Side-chain swaps in a minibinder against a Staphylococcus YerC/YecD protein

The target was a YerC/YecD family TrpR-related protein from Staphylococcus, or possibly one domain of it: MKGKITIVRNNEKNINRLFNVIISINNLDECSSFFNALCTDKEIKALAQRLAIAERILHGYTYSAIEKELLTSTLTISRVKRTIEYGDENFLDFLNRINKFI

The starting binder was a 79-residue minibinder: SEEKYDASTFAILLLNAVKKIKNGLPVPVEALKEAIKAQKEGKYPPPSEIAKKPLFKRAMKILKEDPELAEKVKKVLSQ

Computed backbone of the complex, before any changes:
Amino acid sequence: MKGKITIVRNNEKNINRLFNVIISINNLDECSSFFNALCTDKEIKALAQRLAIAERILHGYTYSAIEKELLTSTLTISRVKRTIEYGDENFLDFLNRINKFI
Amino acid sequence: SEEKYDASTFAILLLNAVKKIKNGLPVPVEALKEAIKAQKEGKYPPPSEIAKKPLFKRAMKILKEDPELAEKVKKVLSQ
């Protein structure tokens, strides 16, 4: 942040708008169209991978198992774990709600 | 041991188990039981390292504030 308070306010406002738009998505087709229009394929794959890692961490998978199943690195797994450790509990609550049987 | 059962992992698994038990959801206890066994075998960080983790502190606060939940969690983990 190079000291542009107006830019910080605009970015925060834009991010909140993005989140509100996302929660208005009604089905998979609409979701896919939205993310494909705004993101590269690589960006979408990275998000999907981080979610899959998070779910496996909560299920107690070893780093080795996660590395093999998702073809990822220890560094990537550690970053996701740190996000869970120091992040908002709402993410854990969300994962528990959507993955009742994990 | 390289991060299989570190203090952070234990805290995450414990808090997740506490939240699932509180909400009446199935609990994947196998990993947590393995972590407890590994601690008894000296493969885990000492309890003082686990106690420092934010998610462990959060789990303990939930259990302190809800003794009935604490008994349920204790029962599940003692099997």

The site was mostly helical. Target residues I57, L58, I84, L92 and L95 offered a hydrophobic patch, with a loop at G60, a basic K81, an acidic stretch of E85, E89 and D93, and the amides of N96 and N99 around it. All structures and outcomes here were computed, not measured. Each design was made from the best one so far, called the parent sequence, and compared with it.

L13P+K20N+K37I changed a leucine that grazed target I57, L58 and G60, a lysine lying against target N96, and a lysine with no steady partner. The predicted binding outlook was negative, and the binder could not be placed with confidence. Proline probably disrupted the first helix, though it was not tested alone.

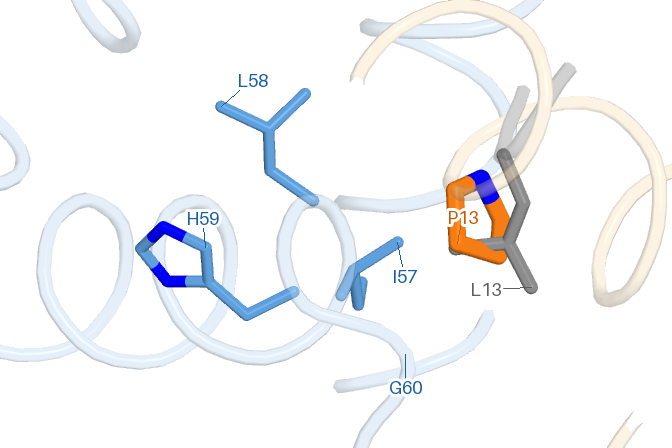
L13P is shown near target I57, L58 and G60, with the old side chain gray, the new one orange and target residues blue. The close-ups each come from a single predicted structure, whose polar contacts are dashed; the description keeps to bonds found in a majority of the models.

In N16W+K20S+K53R, the old asparagine had hydrogen-bonded to target N96 and the L58 backbone, while the lysines had met target N96 and E85, respectively. Predicted affinity increased, and this became the parent sequence. The tryptophan kept the backbone bond and spread over target L58, H59, L95 and N96. The serine hydrogen-bonded to target N96, and the arginine retained the salt bridge to target E85 while bonding to Y86. Burying the large ring plausibly helped, but any of the swaps could have contributed.

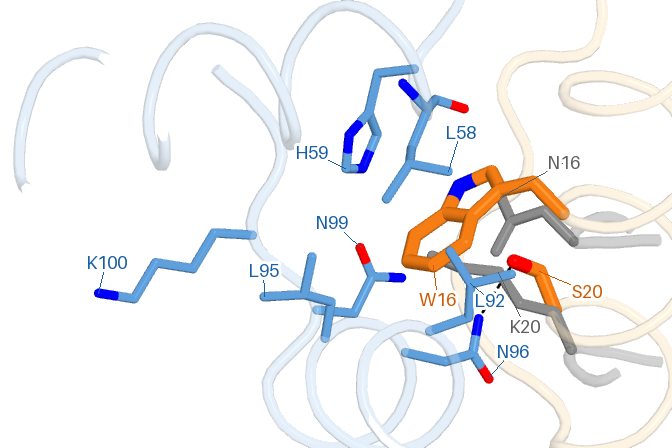
N16W and K20S are shown with target L58, H59, L95 and N96.

L25K replaced a loop leucine resting on target N96. Grafting it onto the parent sequence improved the modelled grip, and it was kept. The lysine lay along target N96 and R97 and hydrogen-bonded to the R97 backbone, although binder E3 and K4 lost contacts around target Y63. Lysine probably suited this spot by combining a greasy stem with a donor at its tip.

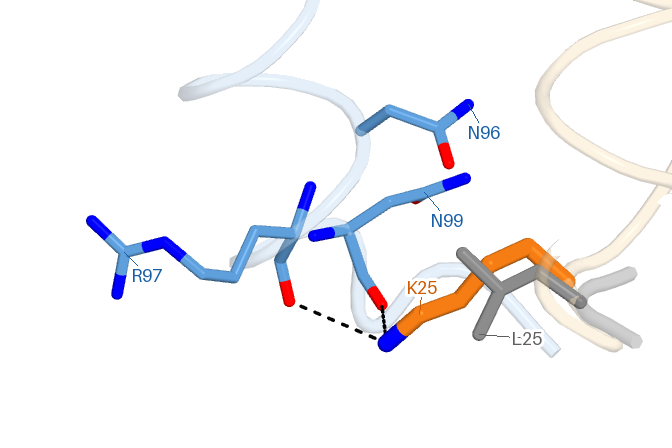
L25K is shown with target N96, R97 and N99.

K19M exchanged a first-helix lysine that formed salt bridges with target E89 and D93. It seemed to leave predicted complex formation about the same and was not carried forward. The methionine settled against target L92 and N96, while binder R58 moved its salt bridge from target E89 to D93. New packing may have offset the lost charge pairing.

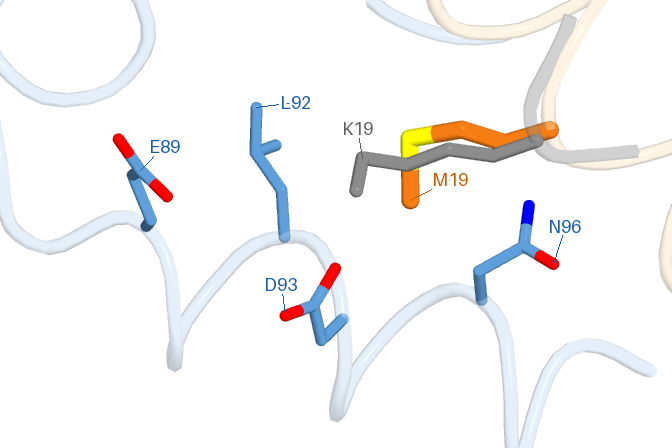
K19M is shown with target E89, L92, D93 and N96.

P28Y+R53K+R58Y altered a loop proline against target H59, an arginine engaging target E85 and Y86, and an arginine paired with target E89. According to the prediction, the binder became far worse at holding the target. No reliable pose emerged, so the bulky tyrosines and the lost charge at binder position 58 were only suspects.

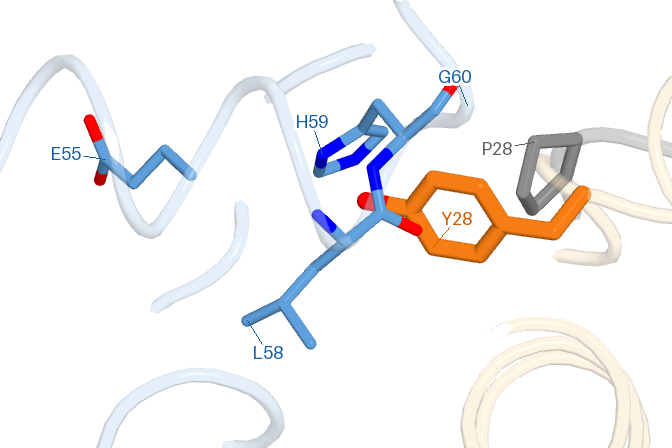
P28Y is shown near target H59 and G60, with the variant laid onto the earlier design's pose.

T9Q lengthened a first-helix residue that hydrogen-bonded to target K81. For predicted binding, the swap was beneficial, and it joined the parent sequence. The glutamine bonded to the backbone of target I57 instead, and binder Y5 gained a bond to the backbone of target G60. The extra reach probably let the amide find a main-chain partner that threonine could not.

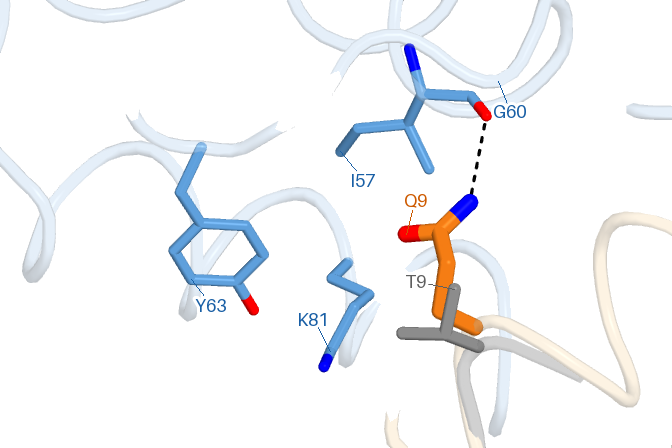
T9Q is shown with target I57, G60 and K81.

L13G+N23E+A31E replaced a leucine and an alanine that both sat against target G60, and an asparagine hydrogen-bonded to target N96. The computed binding outlook was strongly negative. Binder positions 13 and 31 lost steady contact, E23 only brushed target N96, and binder Y5 lost its backbone bond. Uncovering the target's G60 loop was a likely cost, and glycine may also have softened the helix.

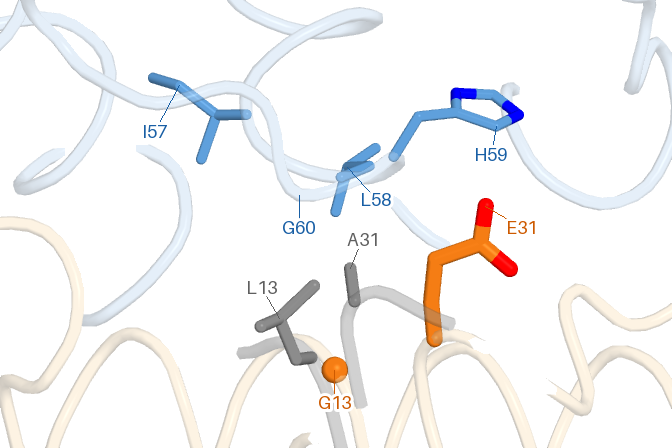
L13G and A31E are shown with target I57, L58, H59 and G60.

N23K changed only that first-helix asparagine bonded to target N96. The variant's predicted affinity decreased. The lysine scarcely reached target N96, and binder K25 slipped off the same residue. A short amide apparently met this partner better than a long, charged chain did.

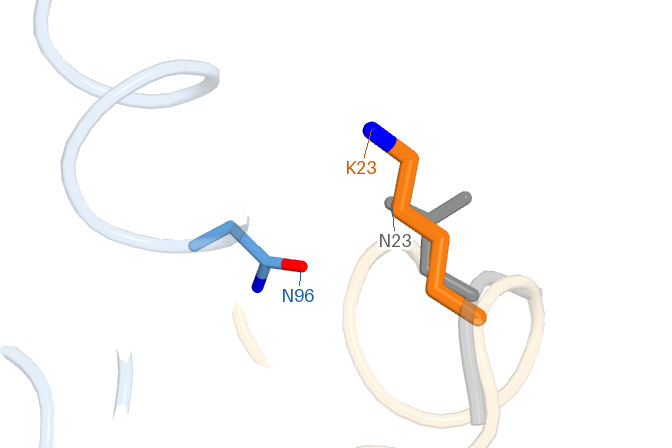
N23K is shown with target N96.

P26A+P28N+A31P removed loop prolines, one against target F101 and I102 and one against target H59, and replaced the second-helix alanine on target G60. Grafting these on tightened the predicted grip, giving a new parent sequence. The backbone of binder A26 hydrogen-bonded to target N99, the asparagine grazed target F101, and the new proline stayed on G60. Removing a proline frees a backbone NH and lets a loop adjust, which might explain the new bond, but no swap was isolated.

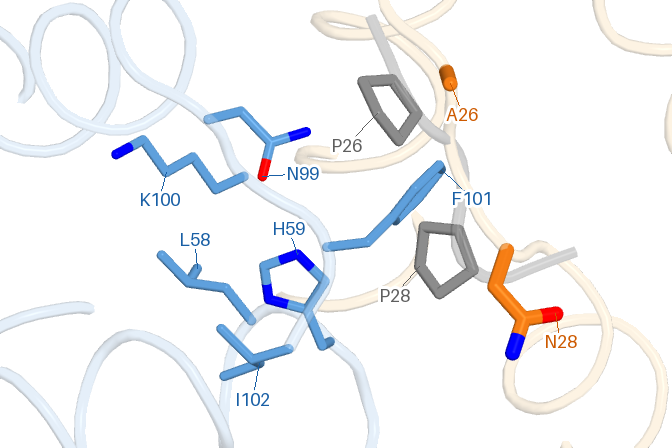
P26A and P28N are shown with target H59, N99, F101 and I102.

S20N enlarged the first-helix serine that hydrogen-bonded to target N96. Relative to the parent sequence, it was predicted to disfavor complex formation. Yet the asparagine bonded to both target N96 and N99, and binder W16 regained its bond to the target L58 backbone. The contacts did not explain this result.

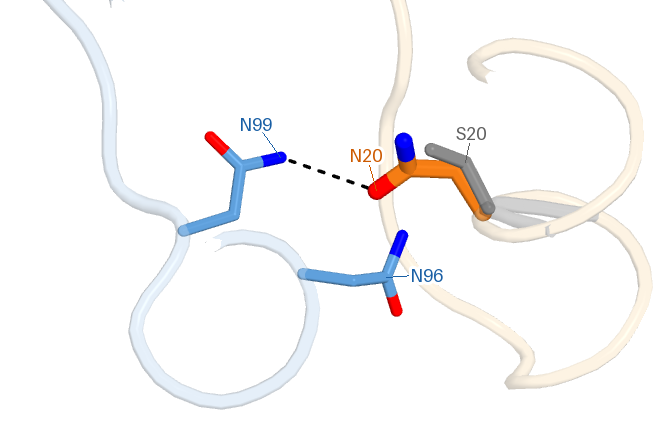
S20N is shown with target N96 and N99.

E3S+I12K+R58H changed a glutamate bonded to target T62, Y63 and S64, an isoleucine nestled among target I57, L58, K81 and I84, and the arginine paired with target E89. The prediction made this binder far worse at holding the target, with no trustworthy placement. Putting lysine into a hydrophobic patch beside target K81 was probably costly, though the other swaps also removed interacting side chains.

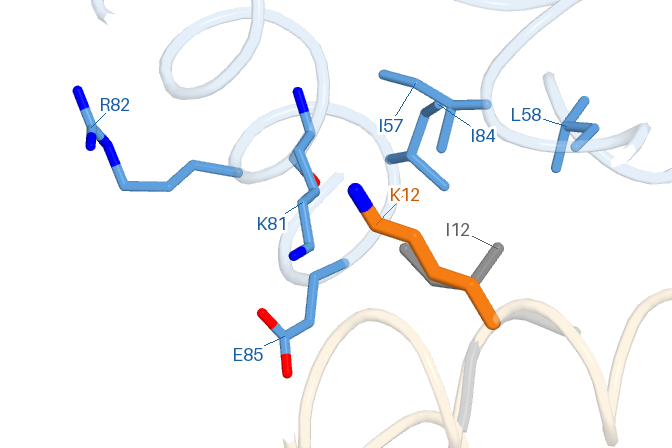
I12K is shown near target I57, L58, K81 and I84, with the variant laid onto the earlier design's pose.

Y5N+A26W+P54Y replaced the tyrosine bonded to the target G60 backbone, the alanine whose backbone met target N99, and a fourth-helix proline against target E85 and Y86. For computed binding, the combination was very harmful. The pose was too uncertain to read, although the new aromatic rings may have crowded places where small residues had fitted.

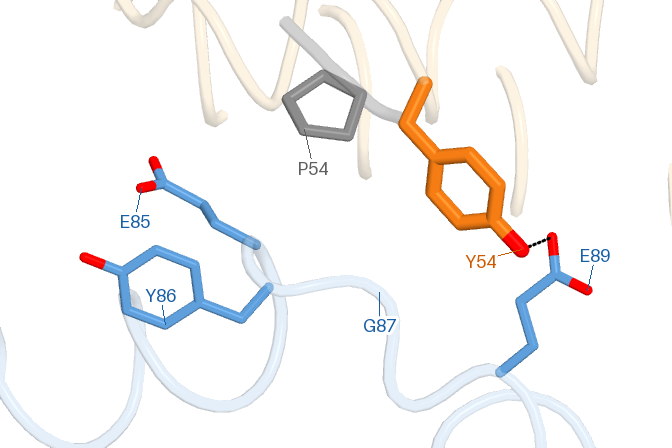
P54Y is shown with target E85, Y86 and E89.

R53F+L55Y+R58E altered the arginines paired with target E85 and E89, along with a leucine against target I84, E85 and L92. The predicted binding outlook was sharply negative. The phenylalanine found no steady partner, and the glutamate sat close to target E89, like charge against like. The tyrosine still packed and bonded to the target I84 backbone, but binder P54 lost its packing. Giving up positive charge opposite the acidic stretch was the likeliest problem.

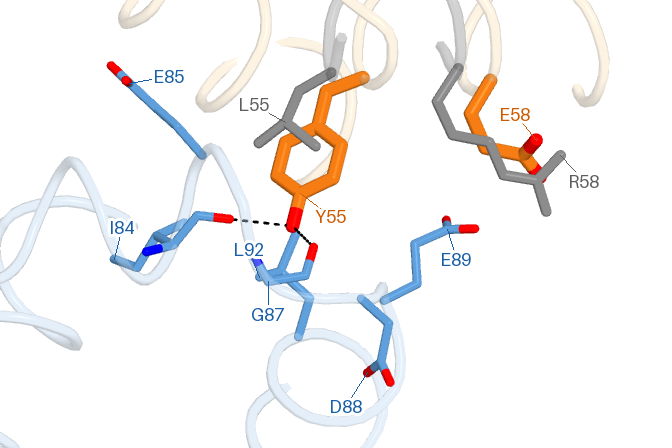
L55Y and R58E are shown with target I84, E85, E89 and L92.

P31K exchanged the second-helix proline seated on target G60. Predicted affinity fell steeply. The lysine only skimmed target H59 and G60, and binder P54 came away from target E85. Glycine leaves the main chain exposed, and a compact residue probably fitted that surface better than a long, charged one.

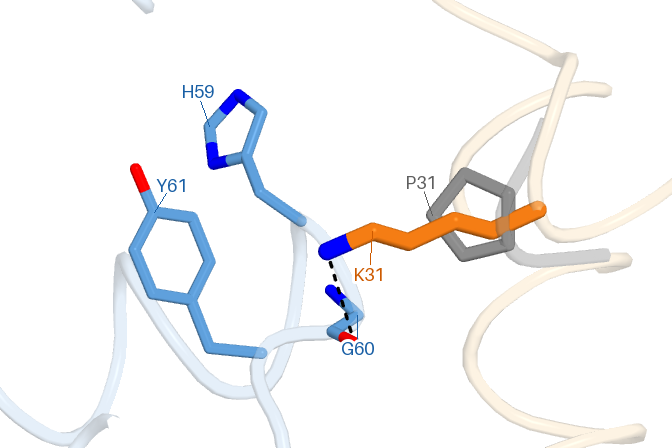
P31K is shown with target H59, G60 and Y61.

Y5D+S8D+V27I changed the tyrosine bonded to target G60, a serine bonded to target E85, and a loop valine with no steady contact. Grafting them onto the parent sequence greatly loosened the modelled grip. Binder D5 met target Y63 and K81 instead, binder D8 faced the like charge of target E85, and the isoleucine remained unengaged. Binder D6 and K25 lost their links to target K81 and R97, respectively. Repulsion at target E85 may have unsettled the wider interface.

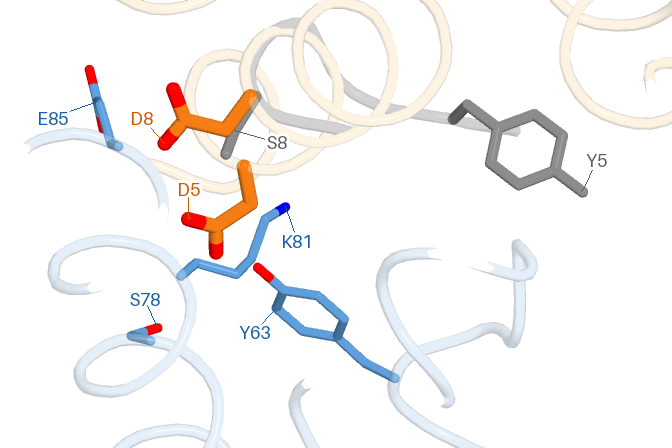
Y5D and S8D are shown near target Y63, K81 and E85, with the old binder laid onto the new pose.

V27T+N28D+R53E replaced that same valine, the asparagine grazing target F101, and the arginine paired with target E85. Relative to the parent sequence, it seemed to strongly disfavor the predicted complex. None of the new residues held a steady contact, and binder Y5 and P54 let go of target G60 and E85, respectively. Charge reversal beside E85 was a plausible cause, though not an isolated one.

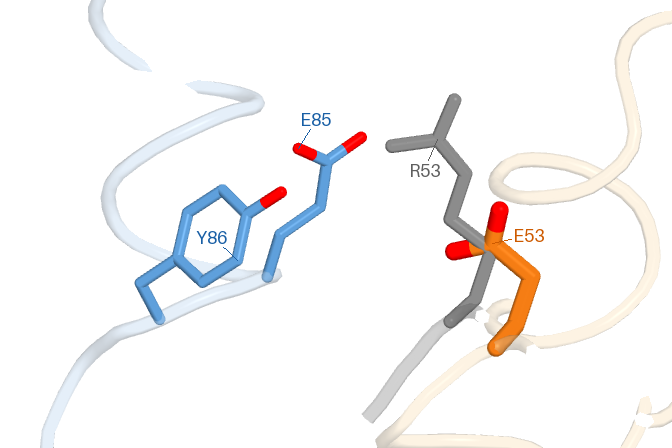
R53E is shown with target E85 and Y86.

I12L swapped the first-helix isoleucine among target I57, L58, K81 and I84 for its isomer. According to the prediction, the binder became far worse at holding the target. The leucine touched only target L58, and binder L55 lost target I84. With size and hydrophobicity nearly unchanged, the position of the branch was probably what mattered.

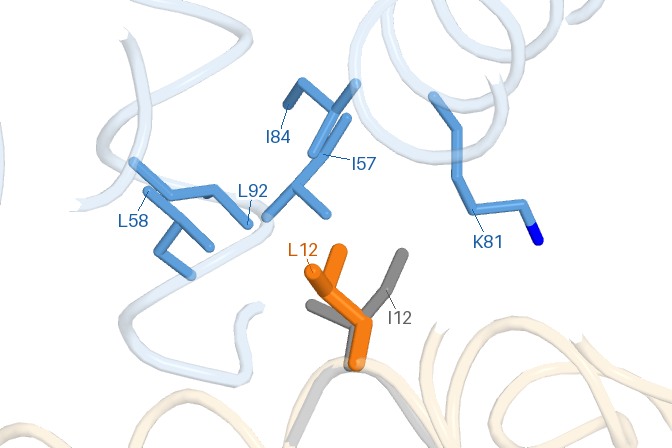
I12L is shown with target I57, L58, K81 and I84.

N23D turned the amide bonded to target N96 into a carboxylate. For predicted binding, this was harmful. The aspartate hardly touched target N96, just as with lysine and glutamate, suggesting that the position wanted a neutral amide over either charge.

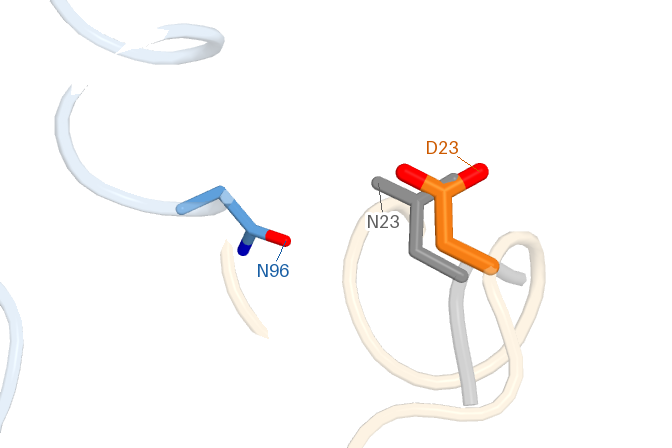
N23D is shown with target N96.

The best design overall carried T9Q+N16W+K20S+L25K+P26A+P28N+A31P+K53R. It was predicted to bind far better than the start, with a confidently modelled interface.

Its sequence was: SEEKYDASQFAILLLWAVKSIKNGKAVNVEPLKEAIKAQKEGKYPPPSEIAKRPLFKRAMKILKEDPELAEKVKKVLSQ

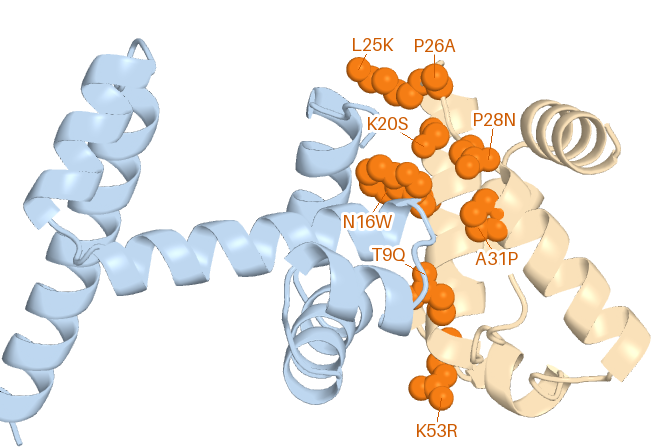
The whole final complex is shown with the target pale blue, the binder pale orange and side chains that differ from the start as orange spheres.

The predictions favored a binder whose first helix covered the hydrophobic patch, with isoleucine specifically at position 12 and, in the best design, tryptophan at 16. Around this core they favored neutral hydrogen-bonding residues: glutamine at 9 for the target I57 backbone, and serine at 20 and asparagine at 23 for target N96. Lysine at binder position 25 reached the target R97 backbone, alanine at 26 offered its own backbone to target N99, and a compact residue at 31 suited target G60. Binder P54 and L55 packed around target I84 to Y86, while binder K19, R53 and R58 answered the acidic stretch, although methionine served about as well at 19.

Single swaps argued against leucine at binder position 12, asparagine at 20, either charge at 23 and lysine at 31. Less certainly, since the swaps came in groups, the predictions also disfavored proline or glycine within the first helix, bulky aromatics at 26, 28 and 54, and acidic side chains facing target E85 or E89.